# Shaping a minibinder against an Xre family regulator

The target is a putative Xre family transcriptional regulator from Selenomonadaceae, possibly just one domain of it. Its site takes in a strand from L21 to Y25, a helical face running from L53 to K64, and acidic loops around E9 and D45.

Target sequence: MEEHKYDTETGVELKRDVRPLTIKYQGRSKTFDMPGWYPATDECDATFTQDDLKVYDNAIKELKAEVEHLLLPNEIRTIRKRLNLTQIQAGLILGGGKRAFQKYESGDILPSRAISNLLRLLSIKPSLLKELPAADEE

The starting binder has 64 residues and three helices: MSEAELERRAVEFAEEMGEDDPNAIVTNFVISLKAKGILVNVASLSARQKRALRRLLREYQRSQ

The predicted pose of the binder on its target:
Amino acid sequence: MEEHKYDTETGVELKRDVRPLTIKYQGRSKTFDMPGWYPATDECDATFTQDDLKVYDNAIKELKAEVEHLLLPNEIRTIRKRLNLTQIQAGLILGGGKRAFQKYESGDILPSRAISNLLRLLSIKPSLLKELPAADEE
Amino acid sequence: MSEAELERRAVEFAEEMGEDDPNAIVTNFVISLKAKGILVNVASLSARQKRALRRLLREYQRSQ
């Protein structure tokens, strides 16, 4: 089914398409397929749904994580579960607070370099978890 | 959003991302504002605003 949309400012027709978009972060570039509503020419800007903007946001976060050597959501989830920690326990023991790991694992925010490295070390030697101060959580 | 705030945000975006091409900066800056909800329900910046931002960014980069 073909959908029709018009830019409200120019009246230019927009069509549903997927086009390459290049982002750059601190010397590293990434090109990815960006879905959106695109004009046939450069007469106006493309428009994007919230789902389209999630694609953009994920691409930016992945590039930043690559450059800054941060763990990705699935990596964090895997390590946390291997340590037998809930998301709340992880945030209170490893840092960031009780909602931090929910946000890391959903992809809402990137972890710090410090938390990423701590998780890497614990992944190598999980018994080190016992050396960390426990957070009081009833 | 005022023109001065828009310009300040565009320079901050360029510095954060480390992008040197004014056209790429403006394109990605507009998308980033939409993703953050700052340009809600608005298609984009006007052509005049984008030209002004590109000019500003070229001048800013020459001063580096």
């Amino acid at each position: 089914m073909e959908e029709h949309k018009y830019d409200t400012e120019t009246g230019v027709e927009l069509k549903r398409d997927v086009r390459p978009l290049t982002i750059k972060y601190q010397g590293r570039s990434k090109t990815f397929d960006m879905p959106g509503w695109y004009p046939a020419t450069d007469e106006c800007d493309a428009t994007f749904t919230q789902d389209d903007l999630k694609v953009y946001d994920n691409a930016i976060k992945e590039l930043k994580a690559e450059v800054e050597h941060l763990l990705l959501p699935n990596e964090i989830r895997t390590i946390r579960k291997r340590l037998n920690l809930t998301q709340i326990q992880a945030g209170l023991i490893l840092g960031g607070g009780k909602r931090a790991f929910q946000k890391y694992e959903s992809g809402d925010i990137l972890p710090s370099r410090a938390i990423s490295n701590l998780l890497r070390l614990l992944s190598i030697k999980p018994s080190l978890l016992k050396e960390l101060p426990a957070a009081d959580e009833e | 959003m005022s023109e001065a705030e828009l310009e300040r945000r565009a320079v901050e975006f360029a510095e954060e991302m480390g992008e040197d091409d004014p056209n790429a900066i403006v394109t990605n800056f507009v998308i980033s504002l939409k993703a953050k909800g700052i340009l809600v329900n608005v298609a984009s910046l006007s052509a005049r605003q984008k030209r002004a931002l590109r000019r500003l960014l070229r001048e800013y980069q020459r001063s580096q």

All structures and outcomes here, whether gains, losses or no change, are computational estimates rather than measurements. Each step makes substitutions in the binder and is compared with the best design so far.

## The first two helices and the loops

Q: What does E15R+E16P+I31L+S32K do?

A: Predicted affinity falls sharply, and no reliable binding arrangement emerges. Binder E16 had formed a salt bridge with target K64, while I31 rested against target F48 and Y56; E15 and S32 were peripheral. Proline removes the charge and may distort helix 1, but the four effects cannot be separated.

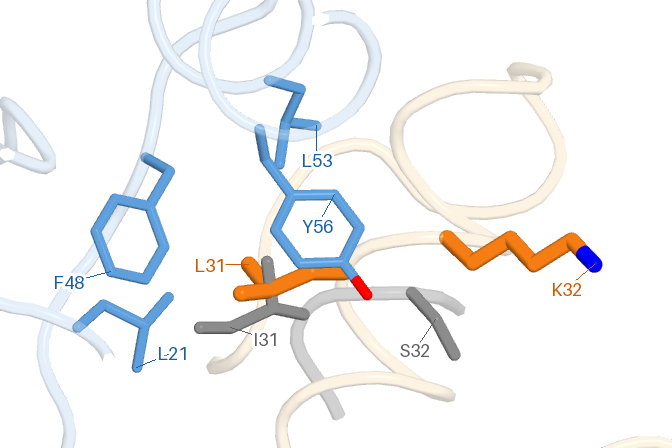
I31L and S32K near target L21, F48, L53 and Y56, with old side chains gray, new ones orange and target residues blue. Each close-up shows one of several predicted models, with close polar atoms joined by dashes; the description keeps to bonds found in a majority of the models.

Q: How does E19K fare alone?

A: It is predicted to be very damaging, leaving the binder's placement uncertain. Binder E19 lay against target K24, so the charge reversal plausibly sets two lysines against each other.

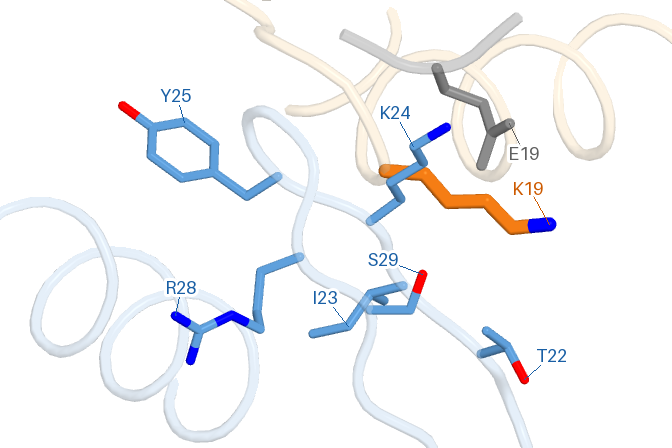
E19K laid onto the earlier pose, near target K24 and Y25.

Q: What about V42D?

A: Predicted affinity rises, and V42D is carried forward. Neither valine nor aspartate keeps steady contact with the target from this loop, so contacts do not explain the gain.

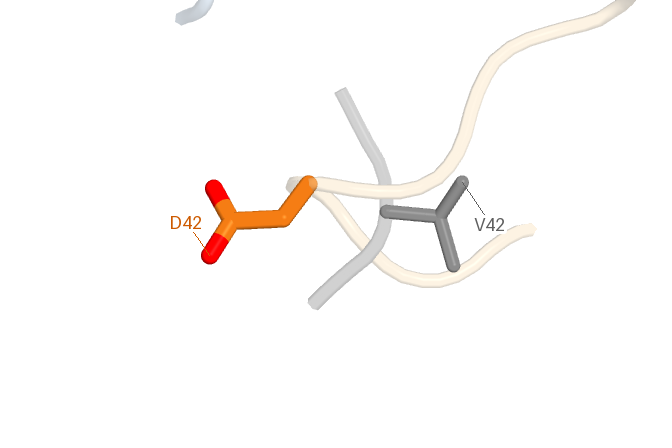
V42D, with no target residue close enough to draw.

Q: What follows from E16V+M17K+E19K+K50M?

A: Predicted affinity drops steeply, with no dependable model of the complex. Binder M17 had nestled against target Y25, I60 and K64, a largely greasy setting for a lysine to inherit. Binder E16 and K50 also give up the charges that paired with target K64 and D45, although E19K might suffice to explain the loss.

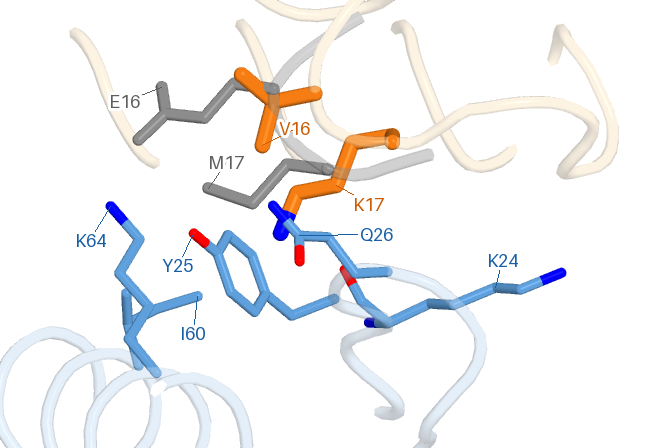
M17K and E16V laid onto the earlier pose, near target Y25, Q26, I60 and K64.

Q: And E16M+E19V+K34M+A35G?

A: The set is predicted to be severely damaging, and the binder finds no clear placement. It removes the glutamates beside target K64 and K24 and alters binder K34 and A35, which leaned on target L53. Glycine may also loosen helix 2.

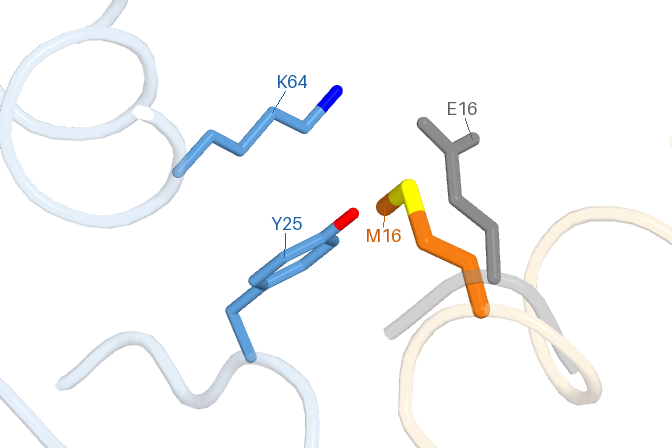
E16M laid onto the earlier pose, near target Y25 and K64.

Q: Where does E16R+E19Q+A35E lead?

A: Predicted affinity falls, and the binder docks differently. Binder R16 leaves target K64 for T8, E9 and a salt bridge with D45. Binder Q19 loses target K24, and E35 only grazes target L21 instead of resting on L53. The arginine may be drawn toward the acidic loops.

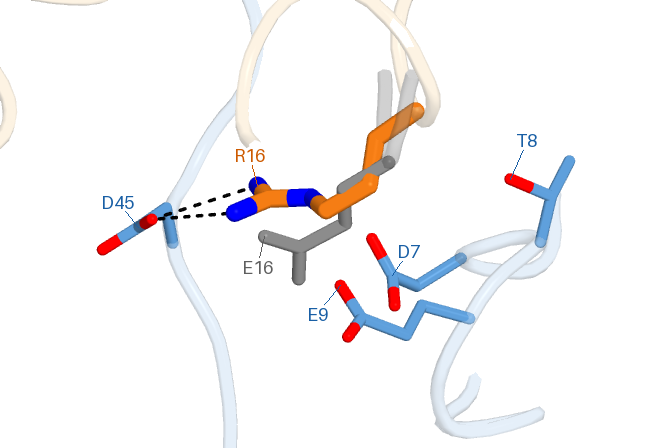
E16R near target D7, T8, E9 and D45, with the old binder laid onto the new pose.

## Helices 2 and 3

Q: What does S32Y+V40I+Q49V do?

A: It is predicted to be advantageous, and all three join the best design so far. Binder Y32 only brushes target Y56, as serine did, and positions 40 and 49 make no lasting contact. Elsewhere, binder K34 gains a salt bridge with target D45 and N41 settles against target T47, although binder D42 now sits near the like-charged target D7. The benefit may be an indirect adjustment of fit.

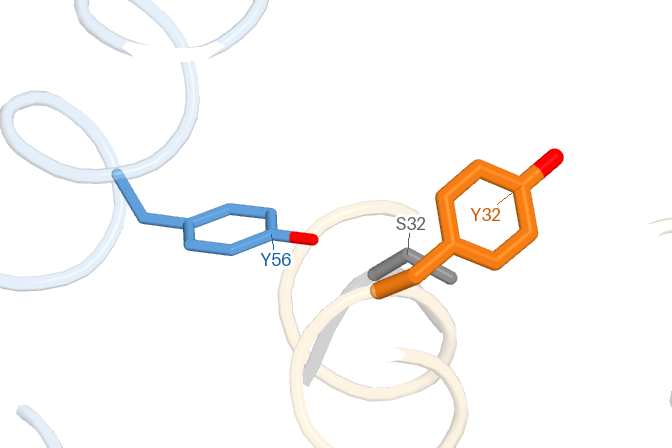
S32Y beside target Y56.

Q: How does Q61R fare?

A: Predicted affinity falls a long way, although neither side chain holds a steady target contact. Binder M17 slips off target I60 and K64 toward K24 and G27, while binder E16 trades its backbone hydrogen bond to target Q26 for contact with Y25. That shift could account for the loss, but its cause is unclear.

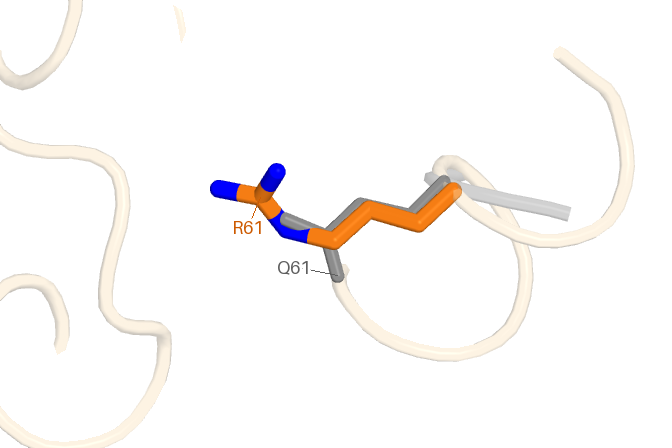
Q61R, with no target residue near enough to show.

Q: What about D20E+Y32S+A35Y+D42S?

A: This is predicted to be highly damaging, and the complex cannot be modelled reliably. Binder A35 had touched target L53, whereas D20 and Y32 barely reached target K24 and Y56. Removing the charge clash between binder D42 and target D7 does not save the set, which also overwrites two retained substitutions.

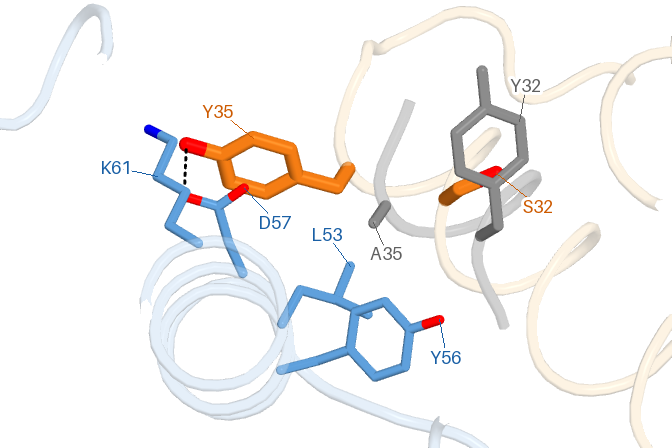
A35Y and Y32S near target L53, Y56, D57 and K61.

Q: And E7L+D20E+A35F+A52I?

A: Predicted affinity rises, and all four are carried forward. Binder F35 keeps alanine's contact with target L53 and extends to D57, while the other three new residues have no steady partner. Binder M17 loses target I60. The ring plausibly covers more of the target helix, but no variant isolates it.

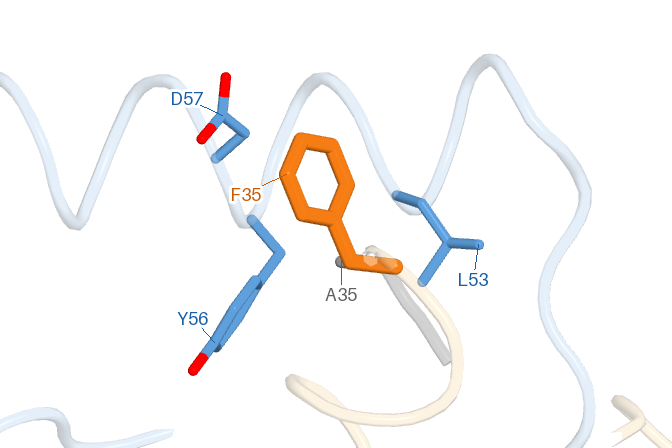
A35F against target L53, Y56 and D57.

## The two ends of the interface

Q: What comes of E16P+K34E+S44G+S46A?

A: It is predicted to be damaging, and the binder changes position. Binder P16 meets target K24 and I60 in place of Q26 and K64. Binder E34 loses lysine's bonds to target D45 and A46, merely skimming Q50. Replacing the serines removes hydrogen bonds to target E9 and D45, so both ends probably lose their anchoring.

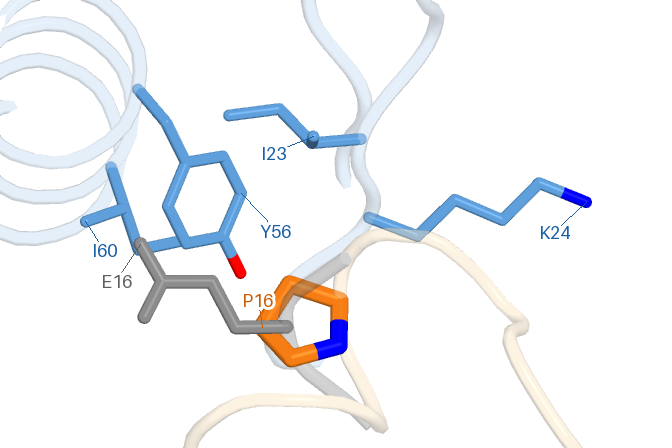
E16P near target I23, K24, Y56 and I60, with the old binder laid onto the new pose.

Q: What does M17Y+D42N+S44Y+K50R do?

A: Predicted affinity falls heavily. Binder Y17 keeps methionine's contacts, reaches target I60 and hydrogen-bonds to K64. Binder N42 bonds to target E9, and R50 still pairs with target D45. However, binder Y44 abandons target E9 for T10, binder E16 loses its salt bridge, and binder A43 leaves target C44. These losses may outweigh the additions.

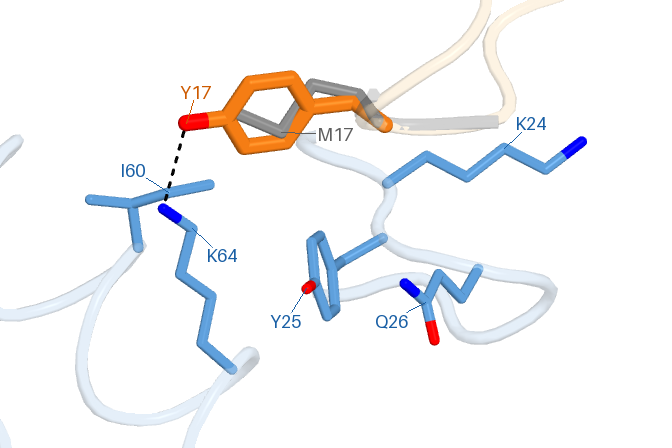
M17Y among target K24, Y25, Q26, I60 and K64.

Q: How about E19D+N41H+D42E+S44V?

A: The combination is predicted to be very damaging, with no trustworthy docking. Binder N41 had lain against target T47 and F48, bonding to the latter's backbone, which histidine may struggle to reproduce. Valine cannot replace serine's hydrogen bond to target E9, and the shorter D19 may reach target K24 less well.

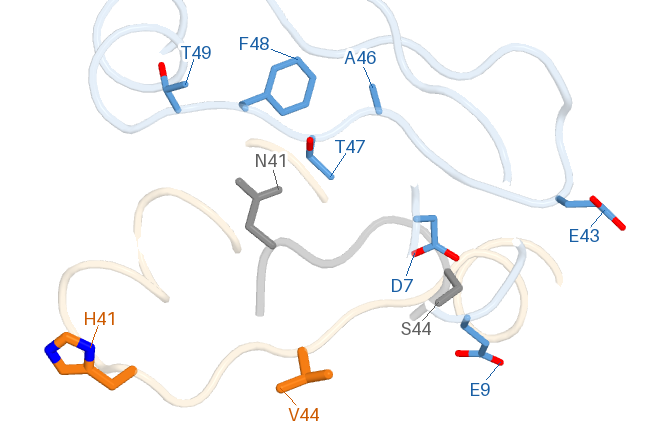
N41H and S44V laid onto the earlier pose, near target E9, T47 and F48.

## Around the target's loops and strand

Q: What happens with A43N?

A: Predicted affinity drops sharply. Binder A43 sat against target D7 and C44, with a backbone hydrogen bond to D45. Asparagine keeps these, adds packing on target L14 and D45, and bonds again to the D45 backbone. The contacts do not explain the loss, though burying a larger polar group could be costly.

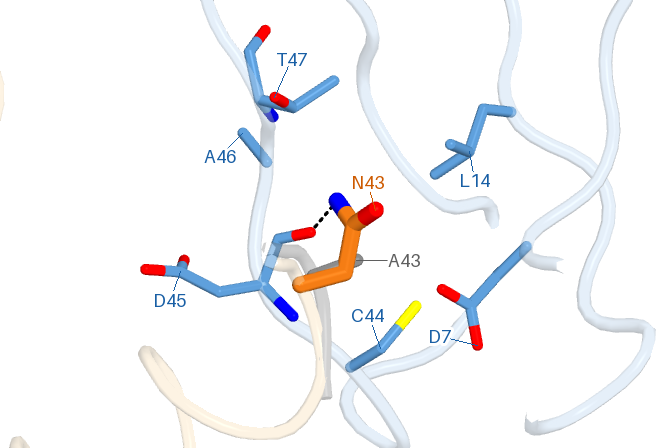
A43N among target D7, L14, C44 and D45.

Q: And with N28W?

A: It is predicted to be severely damaging, and no convincing complex forms. Binder N28 had hydrogen-bonded to the backbone of target T22, and through its own backbone to target Y56. Tryptophan probably crowds this spot and cannot reproduce the amide's bond.

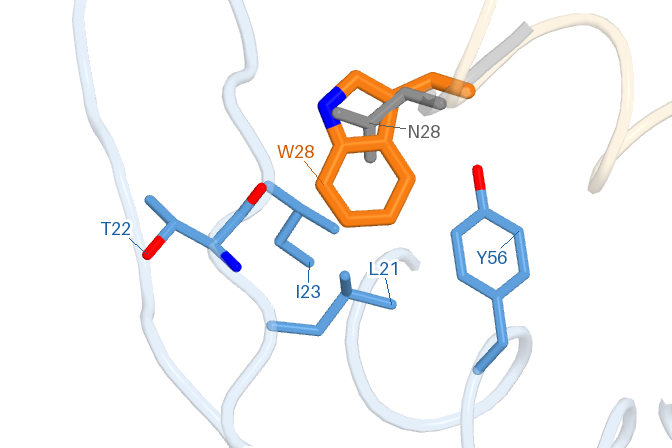
N28W near target L21, T22, I23 and Y56.

Q: What does F35R+A47S+K50S do?

A: Predicted affinity falls markedly. Binder R35 forms a salt bridge with target D57 but lets go of L53. Binder S47 stays on target C44, and both new serines hydrogen-bond to target D45. Yet the salt bridges from binder K50 and K34 to D45 vanish, as does the bond from binder S44 to target E9. The new polar contacts appear to be poor compensation.

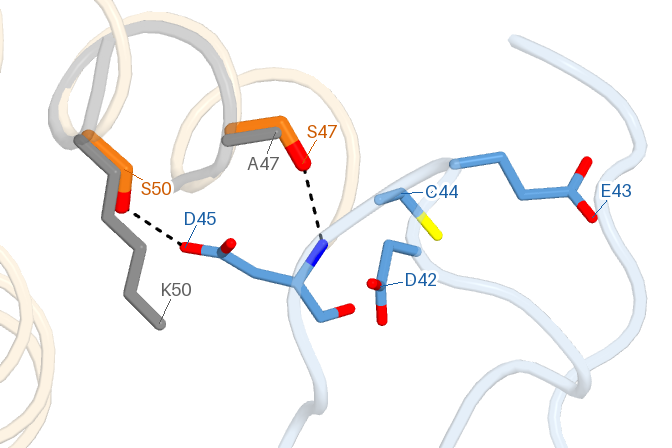
A47S and K50S beside target D42, E43, C44 and D45.

Q: What about F13Y+E19N+K34Q+A47M?

A: The set is predicted to be strongly damaging. Binder Y13 gains a hydrogen bond to target Y56, N19 stays against target K24, and M47 spreads from target C44 onto D45. Binder Q34, however, swaps its bonds to target D45 and A46 for contact with L53. Losing the charges at 19 and 34 may matter more than the added packing.

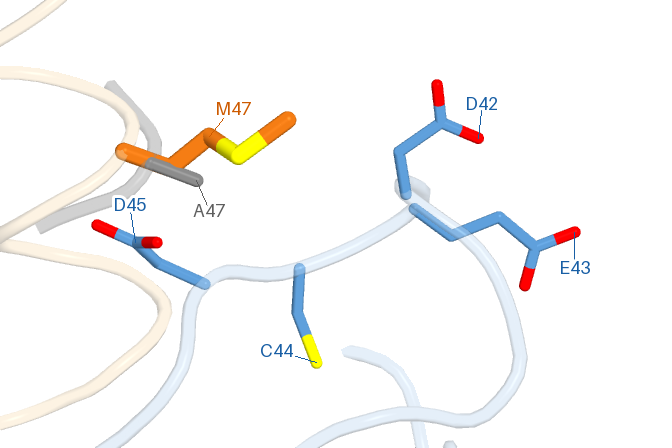
A47M beside target D42, E43, C44 and D45.

Q: How does K34P+A43S+R48V+R51K fare?

A: Predicted affinity falls steeply, leaving the arrangement unresolved. Binder K34 and R48 had formed salt bridges with target D45 and E9, and neither replacement can. Proline may also disrupt helix 2, and serine adds polarity against target C44. Binder R51 hardly reached the target.

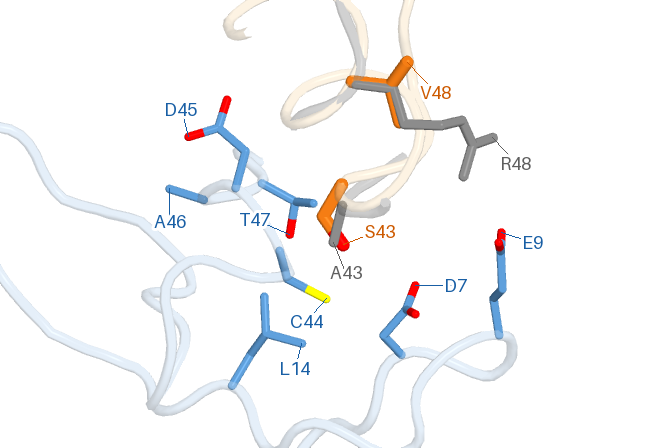
A43S and R48V laid onto the earlier pose, near target D7, E9, C44 and D45.

## What this target wants

The best design overall carries E7L+D20E+S32Y+A35F+V40I+V42D+Q49V+A52I. Its predicted affinity is far above that of the start, and its interface is modelled with confidence.

Final sequence: MSEAELLRRAVEFAEEMGEEDPNAIVTNFVIYLKFKGILINDASLSARVKRILRRLLREYQRSQ

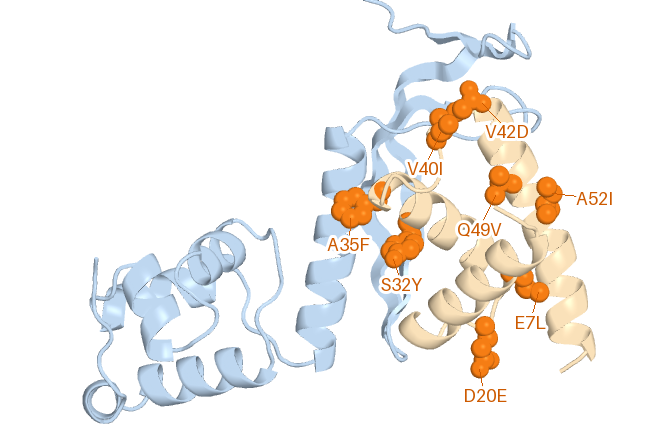
The final complex, with the target pale blue, the binder pale orange and the side chains that differ from the start as orange spheres.

The predictions favor matching charges at both ends: binder E16 and E19 beside target K64 and K24, and binder K34, K50 and R48 facing target D45 and E9. Nonpolar side chains carry the packing, with binder M17 on target Y25, I31 on target L21, F48 and Y56, and F35 on target L53.

They also favor compact residues at close quarters. Binder N28 and N41 bond to the target backbone, S44 and S46 bond to its acids, and A43 and A47 fit against target C44. Binder D42 and Q61 are worth keeping, though they make no favorable direct contact.

The clearest things to avoid, each tested alone, are lysine at binder position 19, tryptophan at 28, asparagine at 43 and arginine at 61. Helix prolines and lost salt bridges also look unfavorable, but that evidence comes from grouped substitutions. Extra contacts alone do not ensure higher predicted affinity.